Reading an Interface: Binder Replacements Against a DUF2384 Domain

The target is a DUF2384 domain-containing protein from bacteria.

Target sequence: MDRNSTENNKKKWEALVDFISLKFGDGKKLDLQAILFLIGVNELGQGYRDFTKDEKINLLHIAICKLLSRYGYYEYIGKDEDGWPHWKTNTTLPPLKGGEQTILMKEASILYFSESGIDF

Starting binder, a minibinder: EEEEEKEERREELQDIFISLLFALPRLESILEEIATDGEGRRAARAIIRAAKALLIAFEELYERANQ

The two are predicted to dock like this:
Amino acid sequence: MDRNSTENNKKKWEALVDFISLKFGDGKKLDLQAILFLIGVNELGQGYRDFTKDEKINLLHIAICKLLSRYGYYEYIGKDEDGWPHWKTNTTLPPLKGGEQTILMKEASILYFSESGIDF
Amino acid sequence: EEEEEKEERREELQDIFISLLFALPRLESILEEIATDGEGRRAARAIIRAAKALLIAFEELYERANQ
Repeated sequence: MDRNSTENNKKKWEALVDFISLKFGDGKKLDLQAILFLIGVNELGQGYRDFTKDEKINLLHIAICKLLSRYGYYEYIGKDEDGWPHWKTNTTLPPLKGGEQTILMKEASILYFSESGIDF
Repeated sequence: EEEEEKEERREELQDIFISLLFALPRLESILEEIATDGEGRRAARAIIRAAKALLIAFEELYERANQ
């Protein structure tokens, strides 16, 4: 991976953050956790509602599973009776340092919103 | 500068939080596999509940640090 690719991904990340913050940030700049939360809400498909703190963590979990399924690490197995999607591990992730995991989540989030047809 | 040091700390904190989020699904999978009786399942649920509480507290602290 060359430096130009890394710099372009950083610029794409900042553009995504600015776009999402304008739409959902209510005057504040959103961070990765907020973007993952929005991905989880979209995957749940129930629209915005008052989520409990436990449900918010579950939504972050859902987002990570969905994003990692693109790379083959998780397989979607369906929704439960309450409409919550579930995944099972398909393979074990290679050991990634925390910084590498964050970069992967940012890159996957960019792709997620790009595939939704959002231009940023 | 001081602003640059604060940004580096925010990035490190985010990396740690993301690491914990990555671990949670794997932890759930492992605990489901090994918890084969009522006592084991109760312990597994307690562990997951504690991990989620930690993540909730972490997110609240991180959000305050970014205000």

The structures and the effects of every replacement described here are computed from models of the interface; none has been measured in an experiment.

I'm curious, and would appreciate your insight, about whether E28Y, L55V and E59L together leave the target bound more firmly than the starting design, our first parent, does. In the parent, binder E28 on helix 1 only grazes target H61. On helix 2, L55 rests on target I57 and E59 brushes Q33. Yes, more firmly, by prediction, and all three carry forward into a new parent. V55 keeps I57, L59 now sits against target L60, and Y28 finds no lasting contact. Nonpolar L59 beside nonpolar L60 probably helps, but the three shares cannot be separated.

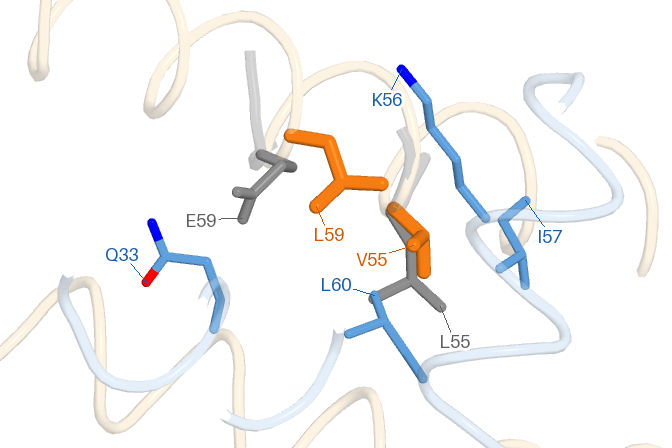
Close-up of E59L and L55V near target residues Q33, K56, I57 and L60, with the old side chains gray, the new ones orange and the target's residues blue. Throughout, dashed lines are the polar contacts of just the one model drawn; the discussion ignores those that don't recur across predictions.

Would P25A strengthen how the binder grips the target? P25, on helix 1, leans on target H61. Yes, it is predicted to strengthen binding, and A25 joins the parent. The new side chain itself only skims H61, Y74 and L93. Around it, though, binder F17 regains L60, Y28 settles on H61, and K52 forms a salt bridge with target D54. Perhaps the smaller residue gives its neighbors room to settle.

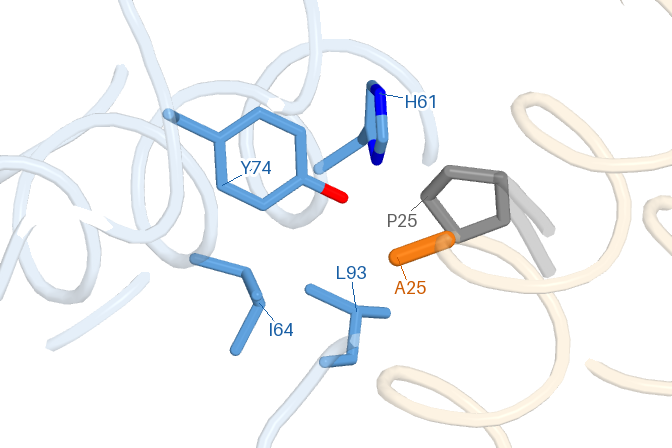
Close-up of P25A with target residues H61, I64, Y74 and L93.

Weaker or stronger: the binder with Q14V, I18P and E60K? On helix 1, Q14 touches target L32 and T102, while I18 covers L32 and Q101. On helix 2, E60 pairs with target K53 in a salt bridge. Much weaker, the model predicts, so the parent stays. V14 has no lasting contact, P18 keeps only T102, and K60 now faces K53 with the same charge. That repulsion is a likely contributor, though the round cannot isolate it.

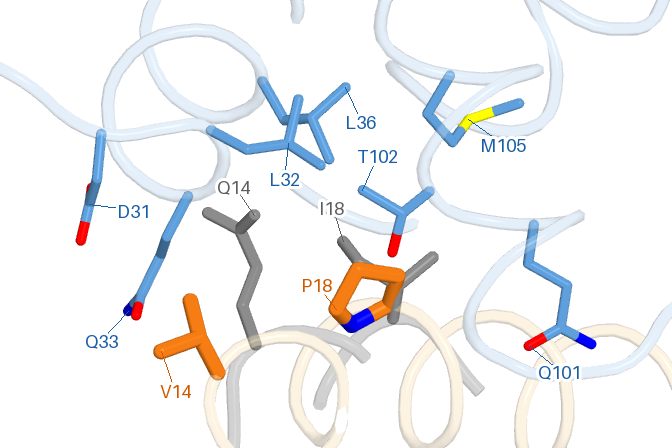
Close-up of I18P and Q14V with target residues D31, L32, Q33, L36, Q101, T102 and M105.

True or false: the D15P, E32T variant binds the target less tightly than the parent does. D15, on helix 1, rests on target G98 and hydrogen-bonds to T102; E32 has no lasting contact. True, it is predicted to bind less tightly, and the parent stays. P15 still touches G98 but loses T102, and T32 touches nothing new. Proline's nonpolar side chain cannot replace that hydrogen bond, which probably matters here, although E32T came along too.

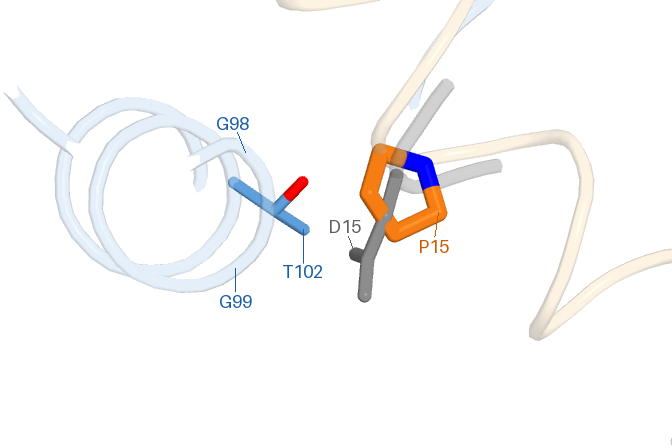
Close-up of D15P with target residues G98, G99 and T102.

Is the binding of the binder to the target lower or higher after D15Q, F17H and L24M? All three sit on helix 1: D15 bonds to target T102, F17 lies against Q33 and L60, and L24 grazes I57. Much lower, by prediction, and the parent stays. Q15 covers G98 and G99 without the T102 bond. H17 hydrogen-bonds to Q33 but leaves L60, while M24 makes fuller contact with I57. Trading F17 for a more polar ring may cost nonpolar contact, though the blame is shared.

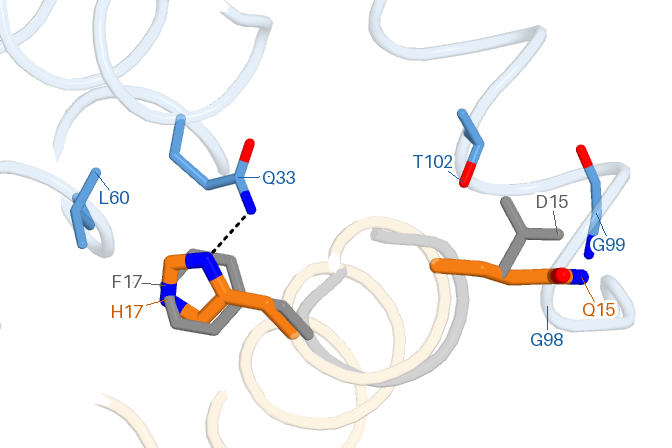
Close-up of D15Q and F17H with target residues Q33, L60, G98, G99 and T102.

I'm curious, and would appreciate your insight, about whether Q14E on its own leaves the target bound more firmly than the parent does. Q14 touches target L32 and T102. No, just as firmly, according to the prediction, so the parent is unchanged. E14 keeps both contacts and adds a salt bridge with target K106. The opposite charges suit each other, yet the contacts do not explain why the extra pairing brings no clear gain.

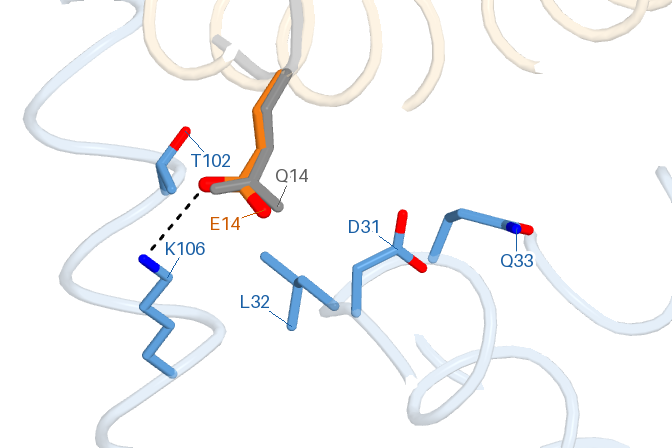
Close-up of Q14E with target residues D31, L32, Q33, T102 and K106.

Would D15G, F17M and L21A strengthen how the binder grips the target? D15 bonds to target T102, F17 lies on Q33 and L60, and L21, also on helix 1, fits against L60 and I64. No, they are predicted to weaken the grip severely, and the parent stays. G15 hardly reaches T102, M17 keeps Q33 but not L60, and A21 only grazes I64. Smaller side chains at 15 and 21 plausibly leave contacts unfilled, but no single replacement can be blamed.

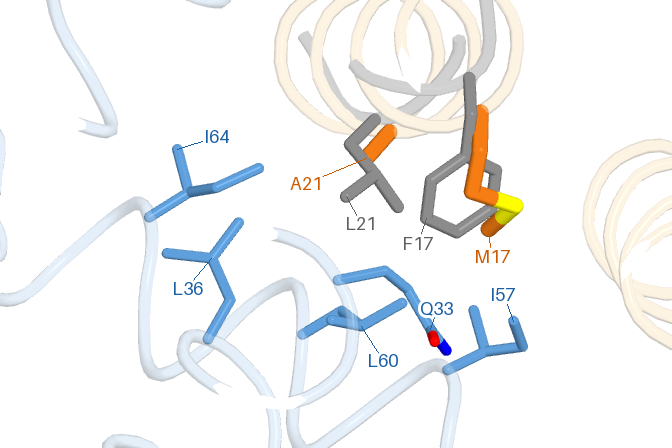
Close-up of F17M and L21A with target residues Q33, L36, I57, L60 and I64.

Weaker or stronger: the binder with F22Q, K52Y and N66H? F22, on helix 1, nestles among target I64, L68, Q101 and M105. K52, on helix 2, touches I57, pairs with D54 and hydrogen-bonds to N58; N66 has no lasting contact. Much weaker, by prediction, and the parent stays. The model does not place this complex reliably, so its new contacts cannot be read. Putting polar Q22 where an aromatic ring met nonpolar residues is one plausible cost.

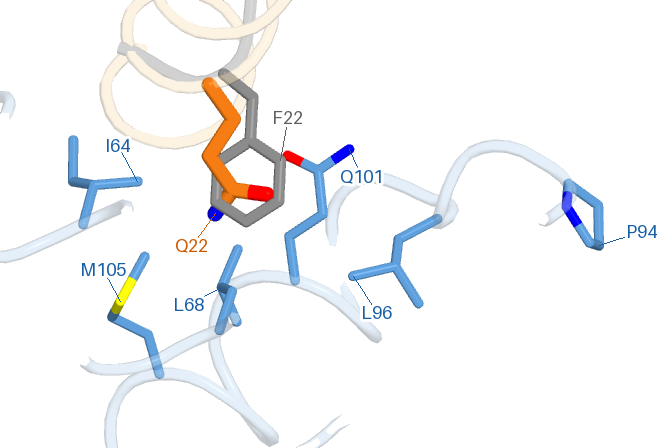
Close-up of F22Q with target residues I64, L68, P94, L96, Q101 and M105.

True or false: the Q14T, F22N, A25F variant binds the target less tightly than the parent does. Q14 touches target L32 and T102, F22 fills the space by I64, L68, Q101 and M105, and A25 skims H61, Y74 and L93. True, it is predicted to bind far less tightly, so the parent stays. Again the modelled placement is too uncertain to describe new contacts. Small, polar N22 is a poor stand-in for a large ring, which may contribute.

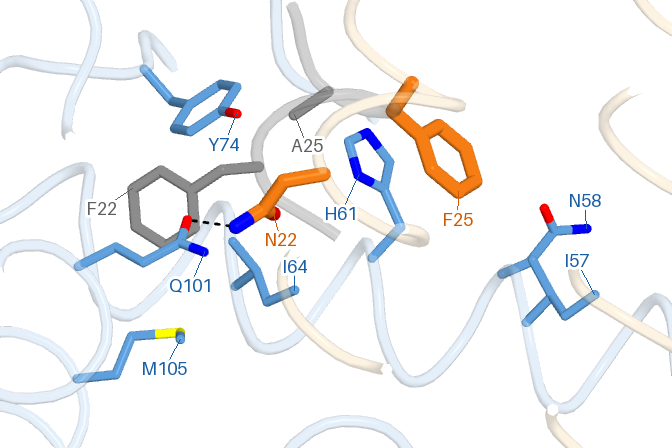
Close-up of F22N and A25F with target residues I57, N58, H61, I64, Y74, Q101 and M105.

Is the binding of the binder to the target lower or higher after R26K, S29H and K52F? On helix 1, R26 grazes target T92 and L93, and S29 grazes T89. K52 touches I57, pairs with D54 and hydrogen-bonds to N58. Much lower, by prediction, and the parent stays. K26 brushes Y74, H29 still only brushes T89, and F52 rests on I57 and N58. F52 has no charge to offer D54, a likely part of the loss.

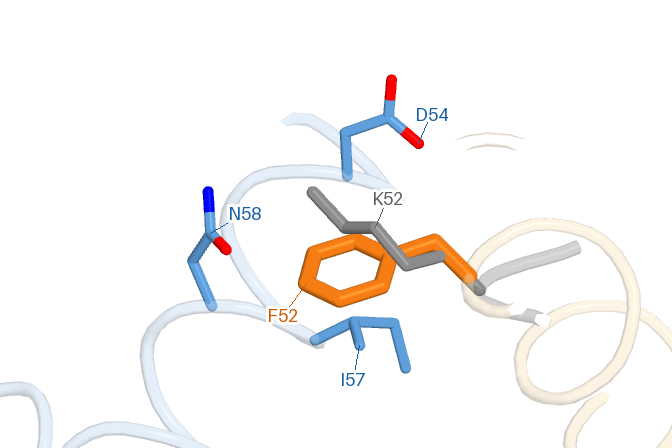
Close-up of K52F with target residues D54, I57 and N58.

I'm curious, and would appreciate your insight, about whether Q14E, L24Y and A65V together leave the target bound more firmly than the parent does. Q14 touches target L32 and T102, L24 grazes I57, and A65, on helix 2, touches nothing steadily. Yes, more firmly, by prediction, and all three enter the parent. E14 pairs with K106 and keeps T102, Y24 lies against I57 and H61, and V65 still has no lasting contact. Since Q14E alone changed little, the larger, aromatic Y24 may be important, but it is not isolated.

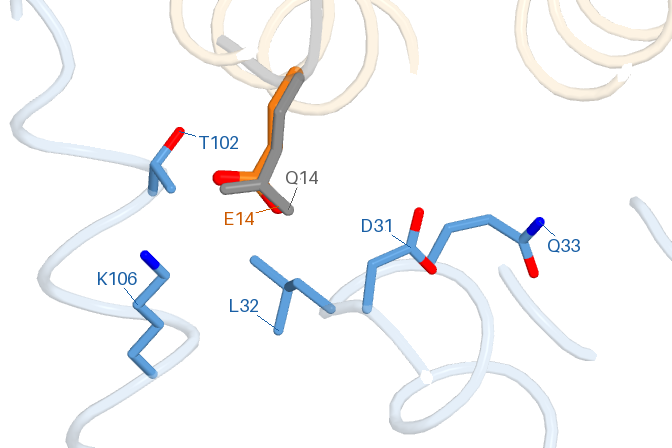
Close-up of Q14E with target residues D31, L32, Q33, T102 and K106.

Would D15T, F17Y and I18H strengthen how the binder grips the target? D15 touches target G99 and bonds to T102, F17 lies on Q33 and L60, and I18 covers L32 and Q101. No, the grip is predicted to weaken greatly, and the parent stays. T15 has no lasting contact, Y17 keeps only Q33, and H18 keeps only L32. Binder E14 also loses its K106 salt bridge and sits near like-charged D31, which probably adds to the damage.

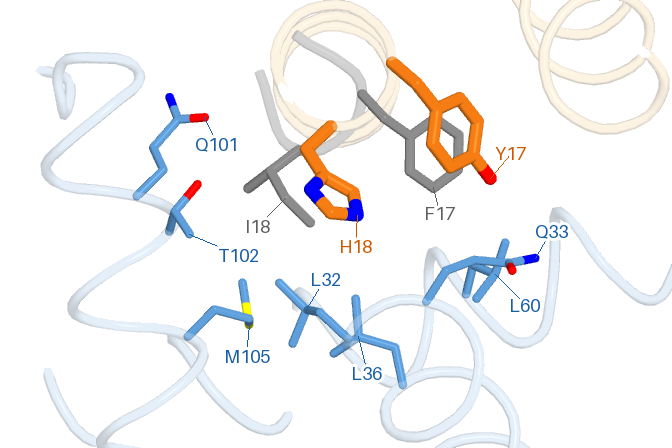
Close-up of I18H and F17Y with target residues L32, Q33, L36, L60, Q101, T102 and M105.

Weaker or stronger: the binder with S29L and E60D? The side chain of S29 hydrogen-bonds to the backbone of target T89, and E60 forms a salt bridge with K53. Weaker, by prediction, so the parent stays. L29 gains contact with Y74, W87 and T89, while D60 keeps its salt bridge. Leucine's nonpolar side chain cannot make the lost hydrogen bond, a likely reason that the added contact does not pay.

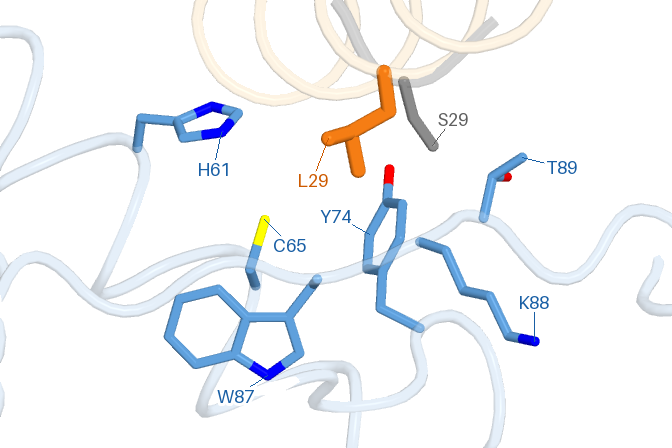
Close-up of S29L with target residues H61, C65, Y74, W87, K88 and T89.

True or false: the D15A, Y24L, K52L variant binds the target less tightly than the parent does. D15 bonds to target T102, Y24 lies on I57 and H61, and K52 pairs with D54, bonds to N58 and touches I57. True, it is predicted to bind far less tightly, and the parent stays. A15 barely reaches T102, L24 barely reaches I57, and L52 keeps only I57. Nonpolar A15 and L52 cannot replace the polar partnerships, so both probably contribute.

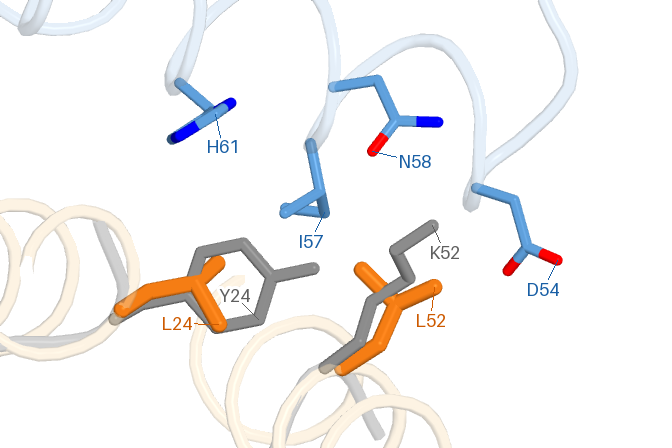
Close-up of K52L and Y24L with target residues D54, I57, N58 and H61.

Is the binding of the binder to the target lower or higher after F17L and E63L? F17 lies on target Q33 and L60. E63, on helix 2, hydrogen-bonds to Q33 and forms a salt bridge with target K56. Higher, by prediction, and both replacements join the parent. Yet L17 keeps only Q33, and L63 barely touches it, while binder Y62 moves onto Q33. The contacts do not explain this gain, nor show which replacement brings it.

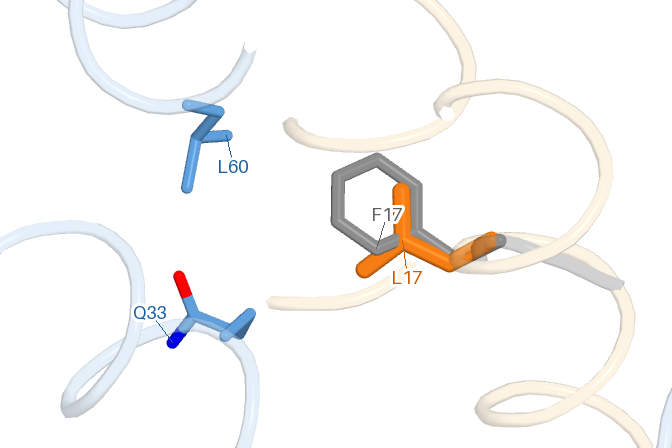
Close-up of F17L with target residues Q33 and L60.

I'm curious, and would appreciate your insight, about whether A25K and S29T leave the target bound more firmly than the parent does. A25 skims target H61, I64, C65 and Y74, and S29 hydrogen-bonds to the backbone of T89. No, less firmly, by prediction, and the parent stays. K25 rests on C65 and Y74, but T29 only grazes T89, and Y28 loses H61. A larger, charged residue at 25 may disturb its neighbors, though S29T could be equally responsible.

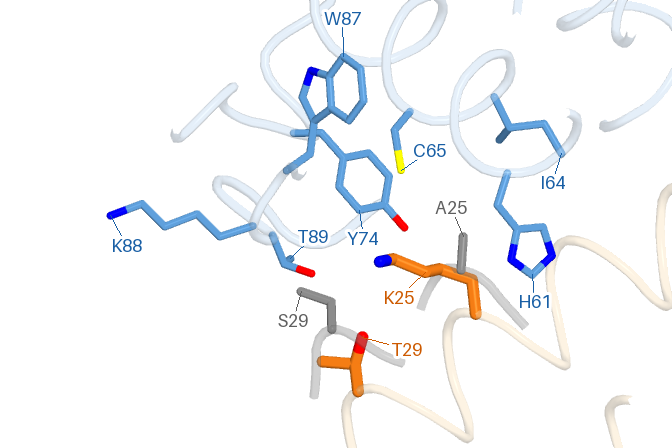
Close-up of A25K and S29T with target residues H61, I64, C65, Y74, W87, K88 and T89.

Would S19Q, F22T and V55E strengthen how the binder grips the target? S19, on helix 1, grazes target G98 and Q101; F22 fills the space among I64, L68, L93, Q101 and M105; V55 rests on I57. No, they are predicted to weaken the grip, and the parent stays. Q19 gains G98 and E55 adds a hydrogen bond to H61, but T22 keeps only Q101. The smaller, more polar T22 probably gives up too much nonpolar contact.

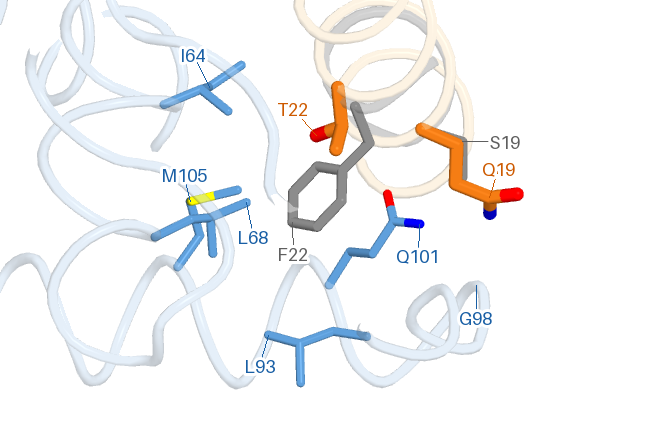
Close-up of F22T and S19Q with target residues I64, L68, L93, G98, Q101 and M105.

The best design overall is therefore the parent that took on F17L and E63L, which also carries E28Y, L55V, E59L, P25A, Q14E, L24Y and A65V. It is predicted to bind far more strongly than the starting design.

Final binder sequence: EEEEEKEERREELEDILISLLFAYARLYSILEEIATDGEGRRAARAIIRAAKALVIAFLELYLRVNQ

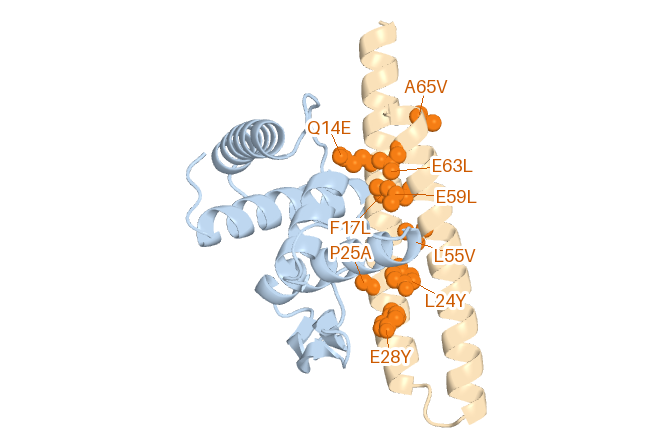
The whole final complex, with the target pale blue, the binder pale orange, and the side chains that differ from the start shown as orange spheres.

What does this target want from a binder? The predictions favor a large aromatic residue at binder position 22, against target I64, L68, L93 and M105; Q, N and T all appear in weaker variants. Nonpolar I18 and L21 suit the neighboring surface around L32, L60 and I64. At 15, keep the acid that bonds to T102: P, Q, G, T and A all accompany losses. At 52, keep lysine for D54 and N58, since Y, F and L do no better. At 60, an acid suits K53, and a lysine there is best avoided.

Some advice is softer, because most replacements came in groups. Position 25 seems to want a small residue: P25A helps alone, while F and K appear in losing groups. Y24 looks useful against I57 and H61, and S29 seems worth keeping for its bond to T89. E14 can pair with K106, but that replacement alone changes little. At 17, leucine belongs to a winning pair while H, M and Y belong to losing groups, so the preference there remains unexplained. Above all, a new contact is not automatically a gain: the predictions favor adding one only when it does not cost an established partnership.